# A nanobody on the helical face of a HEPN domain

The surface covered by this nanobody was a largely helical face of a RiboL-PSP-HEPN domain-containing protein from Betaproteobacteria. It offered acidic side chains that could pair with positive charge, interspersed with small serines and exposed nonpolar residues. Every structure and binding effect described here was computed, and none was measured.

Target sequence: MASSAFKEFRYNILDAKRLHQAHRTVSAGTPGKKGLGHLTRSGVVMLCAAWERYNESVIVEAADYLAQETRDPNNLPLAVRKHLSSIAKKHIHDLKPMELAGDGWRTLYIAQAIDETSSLNTPKSEKLTVLYDRLTGLANVSAFWTIGAKPVDDFVSARGDIAHNGRKAPYVTADTLLGYIDMIEKVAAEHDNKFCDYLKATSGSTYQPWRRTA

Starting nanobody (VHH) sequence: DVQLVESGGGLVQPGGSLRLSCAASGRVFFISSMGWFRQAPGKEREFVVAINYEGRTKDAVSLEGRFTISRDNAKNTVYLQINSLRPEDTAVYYCASGRFRFERGLEYEEEYDYWGQGTLVTVSS

Predicted starting complex, target first:
């Protein structure tokens, strides 16, 4: 079965797929027709939103798993421990350090994962790695992606161009949009499986966070 | 592991109301969805109502809003309020828990990892 985040991702990419199909349908009887770039640009925007939400959601799902499977906070990944300690120190004059007592660290950890992922706005490999490292201990997220970071980062840049320039952004062909959809879907599936393995190994638990997809 | 224990079932007259409880213990998820399903004699188990982590709910349209879910996170307990009971509501009611955040998928049994043993509700005419 996949992560809950990946199952939702597969639903969310349908908007991009439908925009691609609409472009093909409208253009089929009128070769060379211009003025359809709004369909493909919208497809890029929707696809990037789905990719962003997937990363936000799978990090939160991972934090919940690690919080559940870790008995002692000293067994959390070092980057996570440093991050939670840093948050506690910021509240020198209140009871924040006391919130870590007993099981309180689990509540703090989950709340931080939700809060910090909600501000993700440019899901390139570098920004993702910062978030994955401090919230899950995964230091190099693009190592999971057979195609590497550059094709994903270029796709997110294309979304950024559309956000800044609107219809003046570089033209997105229907074939280019389809290529982005296929690439992101494959990257997300690969990531979901490898992240599952990472989390199991990291927790030392006999339980996986979710089942891998074939 | 999460253990789910339902209570509050029993015999009730048509038109009456009943409140079921489901207490969760053990390795309770911090981010979870909780649902109620039921199985009438000779029928397959069916979705009744569910609530996600954020408090959003989904209910079976065929039940016409007579079933309301709520949760008390401090007690790790969810409740099912059943109003305007009908003889066809006679069933074993099951509580279920799954690790997911989203509203879509709340109605599917396969999304839930842990199940209670059920509590019987009998609506006699």

Residues were numbered sequentially along each chain, without an antibody numbering scheme. At the start, the binder's CDR1 loop lay against target D64, Q68, E69 and I110, while CDR2 touched I114. CDR3 reached target S57, D64 and the helix running from S4 to Y11.

A script chose the mutations, all of them in the binder. Each mutant was built from and compared with the parent sequence, meaning the best design so far, and its mutations were kept only if predicted binding improved.

## F100→H/R104→P

In CDR3, binder F100 rested against target S4. Binder R104 formed a salt bridge with target E8, hydrogen-bonded to the K7 backbone and lay against Y11. The takeaway for F100→H/R104→P was that predicted binding deteriorated. The mutant could not be placed reliably on the target. Proline lacks arginine's charge and reach and also constrains the backbone, but the smaller, more polar histidine may have contributed too.

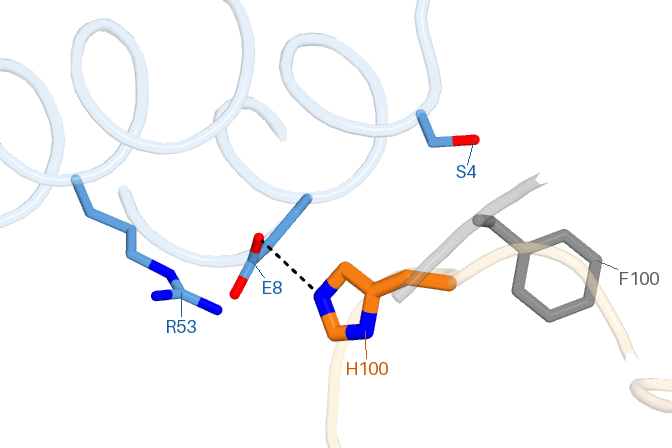
Binder F100→H is shown with target S4, E8 and R53, with the old side chain gray, the new one orange and target residues blue. These views use one predicted model apiece and draw its polar contacts as dashes; the text counts only contacts that most of the models share.

## R99→K/F102→M

Binder R99 paired with target D64, and the ring of binder F102 sat among target S4, A5, E8 and S57. For the R99→K/F102→M mutant, binding was expected to weaken, and its position was uncertain. Lysine preserved charge and methionine preserved nonpolar character, which suggested that the flat shape of the arginine head group, the ring, or both mattered.

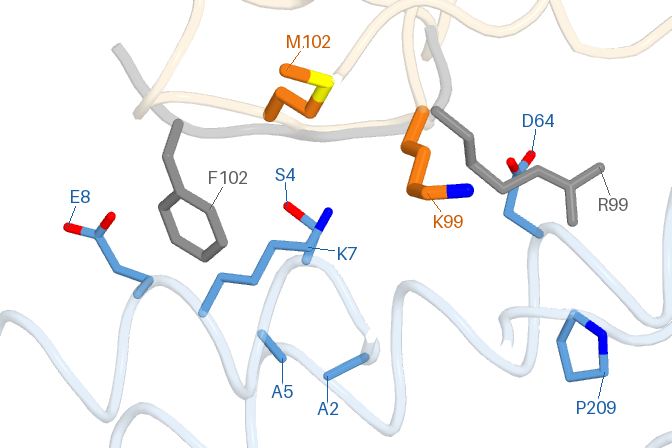
The R99→K/F102→M mutant is laid onto the earlier design's pose, beside target A2, S4, A5, K7, E8, D64 and P209.

## R27→A/R104→Y

Binder R27, in CDR1, formed a salt bridge with target E69 and a hydrogen bond to the Q68 backbone, while binder R104 engaged target K7, E8 and Y11. The call for R27→A/R104→Y was that computed binding went down. No dependable arrangement of the complex emerged. Each mutation removed the partner of a target glutamate, a plausible cost on an acidic surface.

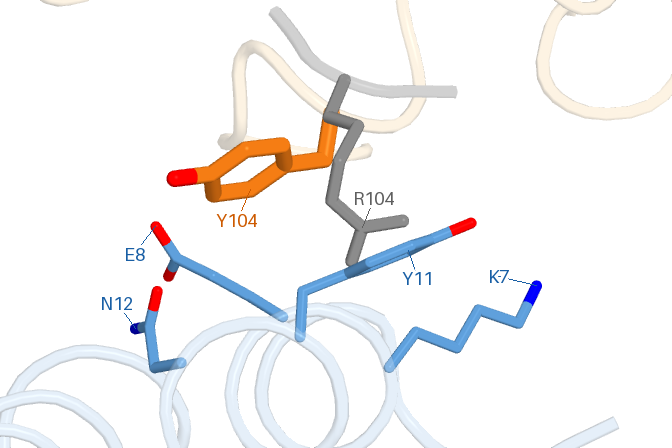
Binder R104→Y is shown with target K7, E8, Y11 and N12.

## R99→L/F102→W

R99→L/F102→W replaced the binder arginine paired with target D64 and enlarged the ring lying against target S4, A5, E8 and S57. Assessed against the parent sequence, the mutant was predicted to bind less strongly. Its contacts could not be assigned with confidence. Leucine cannot form a salt bridge, and tryptophan may have been too bulky for a site that accommodated phenylalanine.

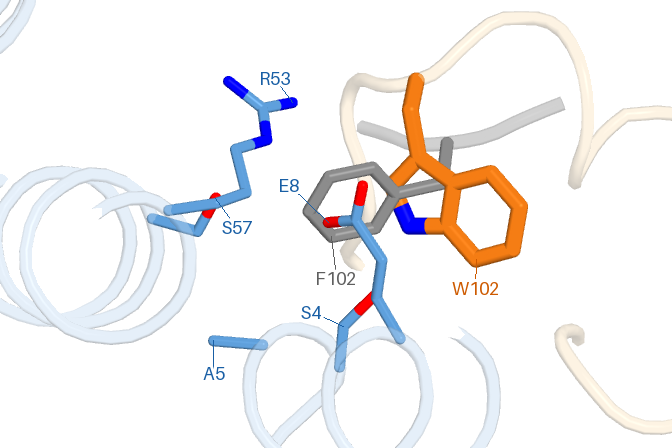
Binder F102→W is shown with target S4, A5, E8, R53 and S57.

## F30→Y/F100→Y

Binder F30 touched target I110 and hydrogen-bonded through its backbone to D64, while binder F100 touched target S4. Once F30→Y/F100→Y was made, the binder was expected to grip more loosely than the parent sequence. Its placement remained unresolved. Tyrosine adds only a hydroxyl, but burying that group without a partner is costly, and this may have happened at either site.

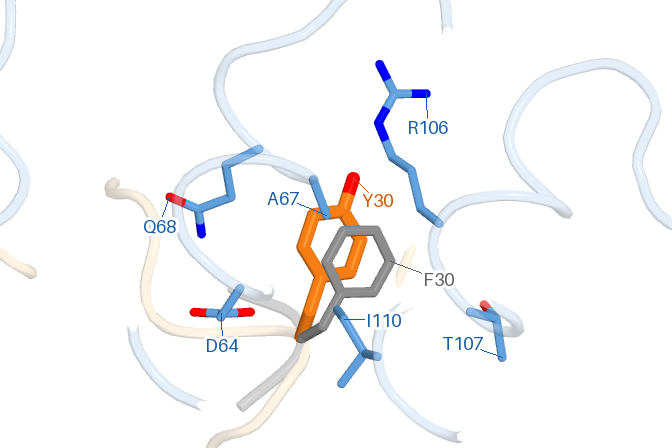
Binder F30→Y is shown with target D64, A67, Q68, R106, T107 and I110.

## R104→G/E111→D

Binder R104 spanned target K7, E8 and Y11, whereas binder E111, further along CDR3, only grazed K7. The upshot of R104→G/E111→D was poorer predicted binding, with no trustworthy picture of the new interface. Glycine offered nothing to replace the salt bridge or packing and probably loosened the loop, although a cost from the shorter aspartate could not be excluded.

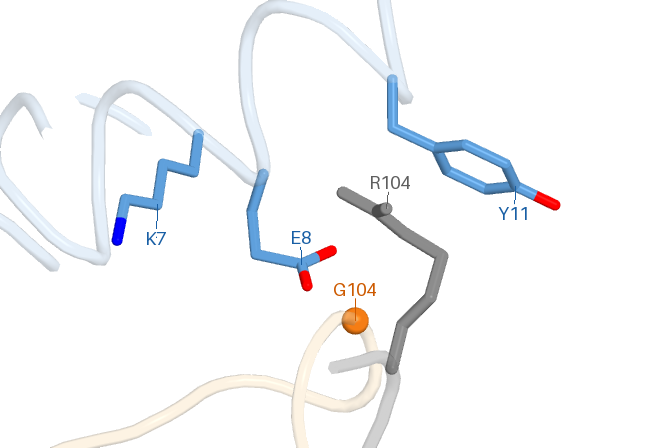
Binder R104→G is shown with target K7, E8 and Y11.

## S32→L/R101→V

Binder S32, in CDR1, had no consistent contact with the target, and binder R101, in CDR3, merely brushed target S4. For the S32→L/R101→V mutant, binding was predicted to improve greatly, and it became the parent sequence.

Neither new side chain engaged the target steadily, so their own contacts did not explain the gain. Nearby, binder F100 gained packing against target D64, while binder F102 lost target A5. One or both mutations may have acted by shaping the loops that presented these rings.

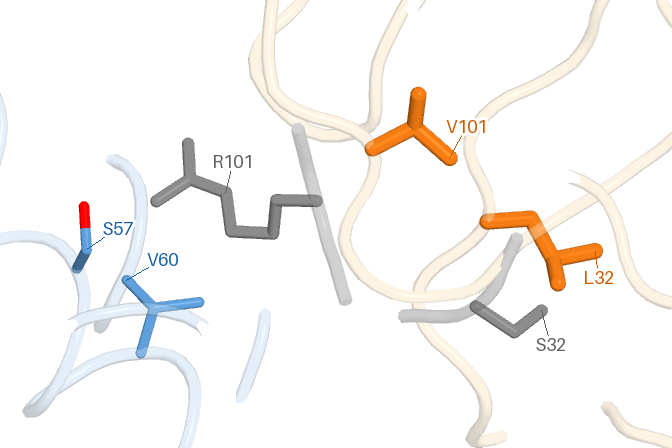
Binder S32→L and R101→V are shown with target S57 and V60.

## I31→Y/F102→Y

In the new parent sequence, binder I31 lay on target I110 and I114, and binder F102 on target S4, E8 and S57. The call for I31→Y/F102→Y was that modelled binding fell sharply. Both tyrosines kept those partners, and binder Y31 also reached target A111, so lost contacts were not the explanation. Crowding or a poorly accommodated hydroxyl may have outweighed the extra packing.

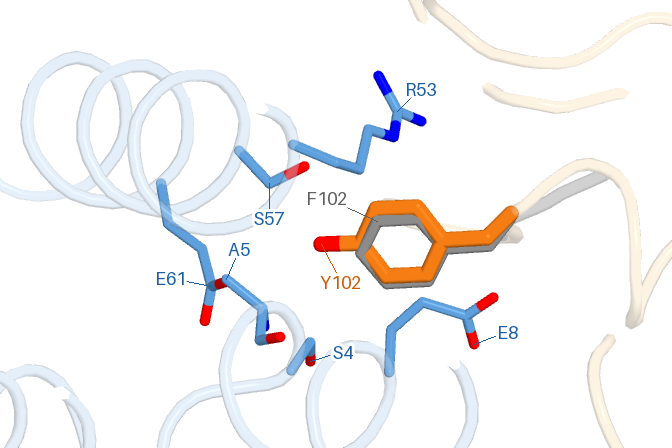
Binder F102→Y is shown with target S4, A5, E8, R53, S57 and E61.

## I31→E/E54→D

Binder I31 covered target I110 and I114, while binder E54, in CDR2, formed a salt bridge with target R53. Set against the parent sequence, I31→E/E54→D was predicted to bind far less strongly. No reliable bound geometry was found. Glutamate probably put a charge against a nonpolar patch, and the shorter aspartate may have struggled to reach the target arginine.

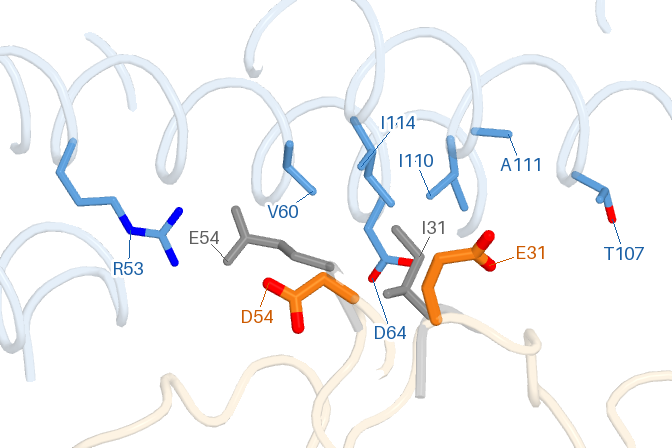
Binder I31→E and E54→D are shown with target R53, V60, D64, T107, I110, A111 and I114.

## F29→Q/F100→K

Binder F29 leaned on target Q68 and R106, and binder F100 now lay across target V60, E61 and D64. With F29→Q/F100→K in place, the expected grip was much looser than that of the parent sequence. The new contacts were uncertain. Lysine might seem suited to acidic neighbours, but the ring it replaced probably supplied broad packing that a flexible, charged chain could not. The share owed to glutamine remained unknown.

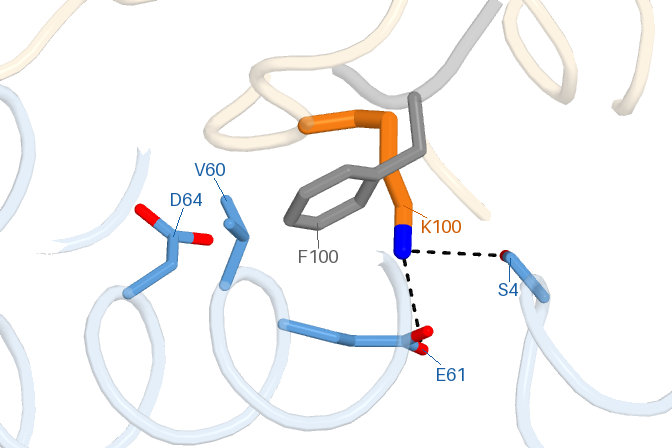
Binder F100→K is shown with target S4, V60, E61 and D64.

## F29→R/E54→R

F29→R/E54→R removed the binder ring resting on target Q68 and R106 and reversed the charge of the binder glutamate paired with target R53. The takeaway was that predicted binding improved, and both mutations joined S32→L/R101→V in the parent sequence.

The binder shifted on the target. Its R29 formed a salt bridge with target D64, and its R54 hydrogen-bonded to target T117 and S118 and the backbones of E56 and I114. Binder F100 exchanged target E61 for I110, and binder Y53 left target V60. Arginine's long reach and multiple hydrogen-bond donors plausibly repaid the lost interactions, though neither mutation was tested alone.

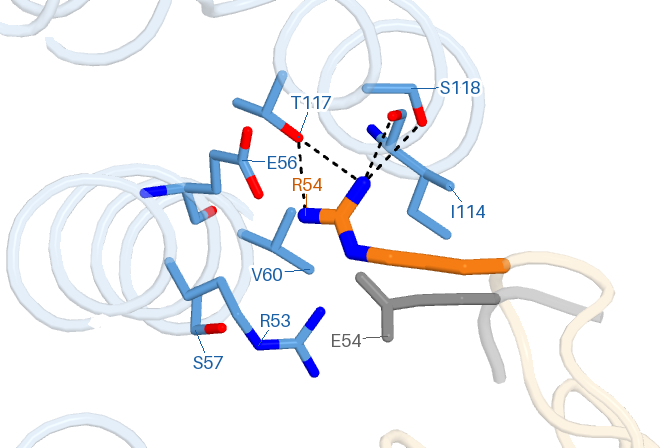
Binder E54→R is shown with target R53, E56, S57, V60, I114, T117 and S118.

## R27→Y/R29→K

Binder R27 now hydrogen-bonded to target Q68, and binder R29 paired with target D64. For the R27→Y/R29→K mutant, computed binding deteriorated. Neither replacement held a lasting contact. Binder F30 and Y53 gained packing, but binder R54 lost target S118 and binder F100 lost target I110. Lysine's failure to keep the salt bridge suggested that this pairing depended on arginine's length and shape as well as its charge.

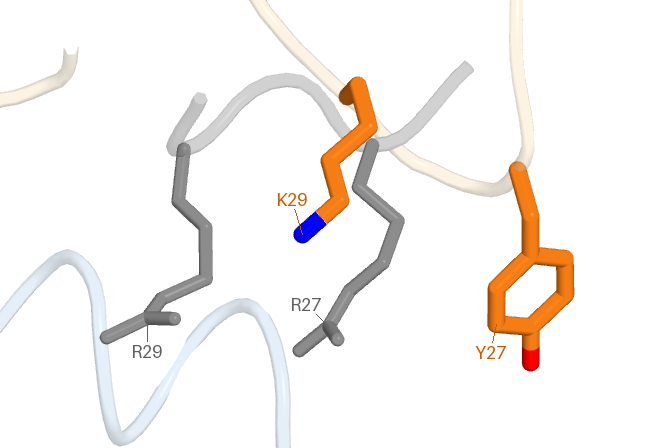
Binder R27→Y and R29→K are shown with the old binder laid onto the new pose.

## V28→N/E111→D

Binder V28 made only glancing contact with target T107, and binder E111 had no regular partner on the target. The call for V28→N/E111→D was that predicted binding was down. Binder N28 skimmed target Q68, and binder F30 and Y53 gained packing, but the salt bridge from binder R29 to target D64 disappeared, as did binder F100's contact with target I110. Asparagine may have rearranged CDR1 around its arginine neighbour, although its effect could not be separated from the aspartate's.

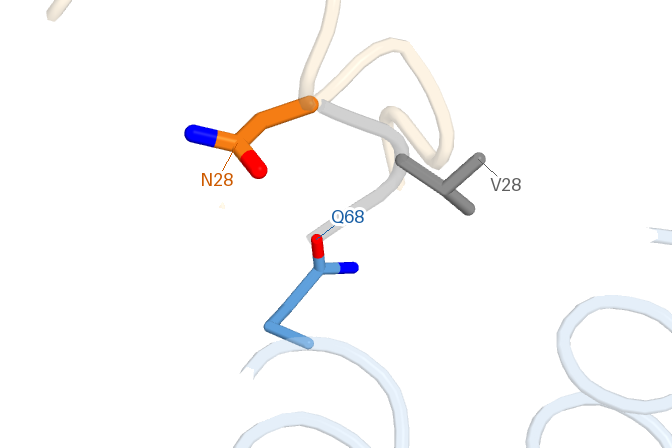
Binder V28→N is shown with target Q68, the old binder laid onto the new pose.

## G55→D/E111→D

Neither binder G55, in CDR2, nor binder E111 touched the target consistently. Compared with the parent sequence, G55→D/E111→D was modelled as binding far less strongly. Neither aspartate found a steady partner, yet the binder moved, its R54 losing target S118 and its F100 losing target I110. The effect was presumably indirect. Glycine may have permitted a turn that positioned binder R54, or shortening E111 may have disturbed CDR3.

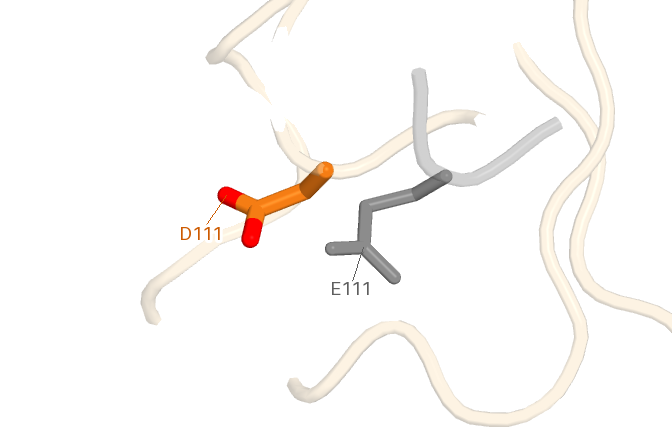
Binder E111→D is shown with no target residue near enough to be drawn.

## L32→F/R99→F

Binder L32 lightly touched target I110, and binder R99 formed a salt bridge with target D64. Once L32→F/R99→F was made, the predicted grip was far looser than that of the parent sequence.

Binder F32 made no stable contact, and F99 only brushed target S4, E61 and D64. The binder shifted and gained CDR1 contacts, including a salt bridge from its R27 to target E69. However, binder Y53, R54 and F100 lost target I114, the E56 backbone and D64, respectively. Removing a charged partner of target D64 was a likely cost, possibly compounded by bulk at binder position 32.

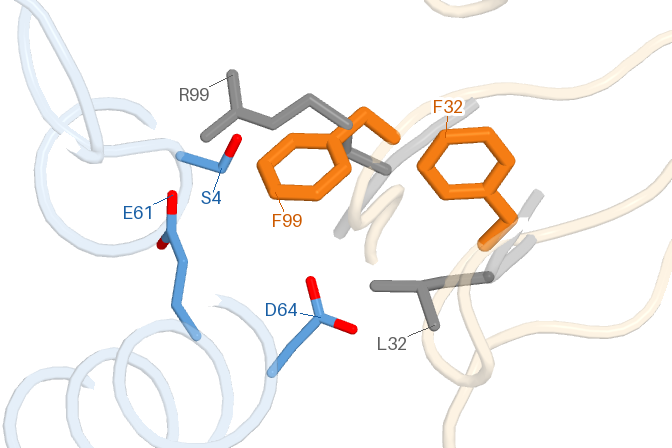
Binder L32→F and R99→F are shown with target S4, E61 and D64, the old binder laid onto the new pose.

## V28→N/R104→G

Binder V28 grazed target T107, while binder R104 paired with target E8 and lay against Y11. The upshot of V28→N/R104→G was a large loss of predicted binding.

Binder N28 just reached target Q68, and G104 held no steady contact. In the shifted complex, binder Y53 traded target I114 for S57 and V60, binder R29 lost target D64, and binder R54 lost target S118. The decline exceeded that of V28→N/E111→D, consistent with R104 anchoring CDR3 to the target's first helix.

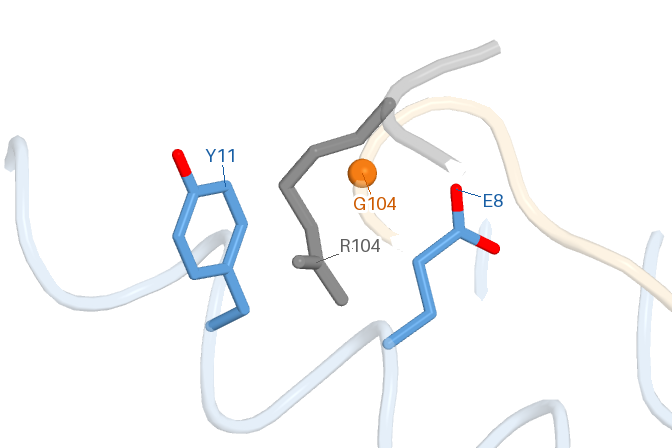
Binder R104→G is shown with target E8 and Y11.

## R29→S/E109→P

Binder R29 paired with target D64, whereas binder E109, in CDR3, had no persistent target contact. For the R29→S/E109→P mutant, binding was expected to decline. Binder S29 hydrogen-bonded to target D64 and Q68. Binder Y53 regained target V60, binder F100 traded target I110 for E61, and binder R54 lost target S118. Serine's neutral hydrogen bonds may not have made up for the salt bridge, while proline's effect on the loop remained unknown.

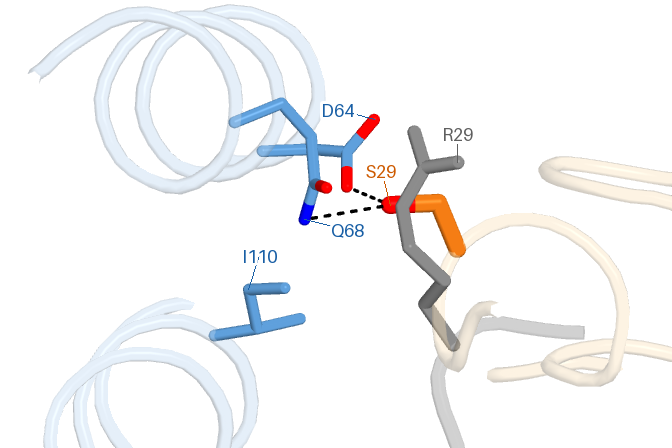
Binder R29→S is shown with target D64, Q68 and I110.

## R29→S/E111→D

R29→S/E111→D removed the same partner of target D64, this time alongside a change at binder E111, which lacked any steady target contact. The call was that computed binding dropped steeply.

Binder S29 again hydrogen-bonded to target D64 and Q68, and binder R54 again lost target S118. Target I110 gained contact with binder L32 and lost binder F100. These contacts did not clearly explain the larger fall. Either E111→D carried an indirect cost, or E109→P had softened the loss in the preceding mutant.

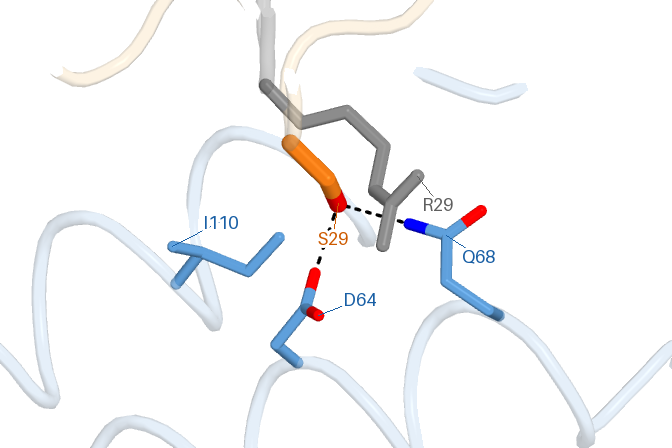
Binder R29→S is shown in this mutant beside target D64, Q68 and I110.

## The final design: F29→R/S32→L/E54→R/R101→V

The best design overall combined S32→L/R101→V with F29→R/E54→R. It was predicted to bind far better than the starting nanobody, and its interface was modelled with moderate confidence.

Final sequence: DVQLVESGGGLVQPGGSLRLSCAASGRVRFILSMGWFRQAPGKEREFVVAINYRGRTKDAVSLEGRFTISRDNAKNTVYLQINSLRPEDTAVYYCASGRFVFERGLEYEEEYDYWGQGTLVTVSS

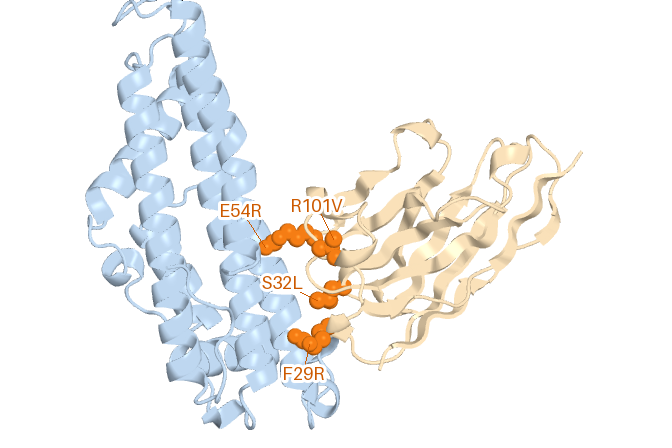
The whole final complex is shown with the target pale blue, the binder pale orange and the side chains that differ from the start as orange spheres.

## What the predictions favored on this target

The predictions favored arginines around an aromatic centre. Binder R29 and R99 converged on target D64, binder R104 held target E8 and Y11, and binder R27 reached target Q68. Binder R54 spanned the target backbone at E56 and I114 and bonded to T117 and S118. Among the rings, binder F100 covered target V60, D64, I110 and I114, binder F102 fitted against target S4, E8 and S57, and binder Y53 rested on target I114. Leucine at binder position 32 and valine at 101 were favored as a pair, probably for supporting the loops.

The changes to avoid were removing arginine from binder positions 27, 29, 99 or 104 and replacing phenylalanine at 100 or 102. Even mutants with lysine for arginine or tyrosine for phenylalanine had weaker predicted binding. The predictions also favored keeping isoleucine at binder position 31 and leaving V28, G55 and E111 alone, despite their scant final contacts. Because every mutant carried two mutations, these preferences for single positions remained inferences.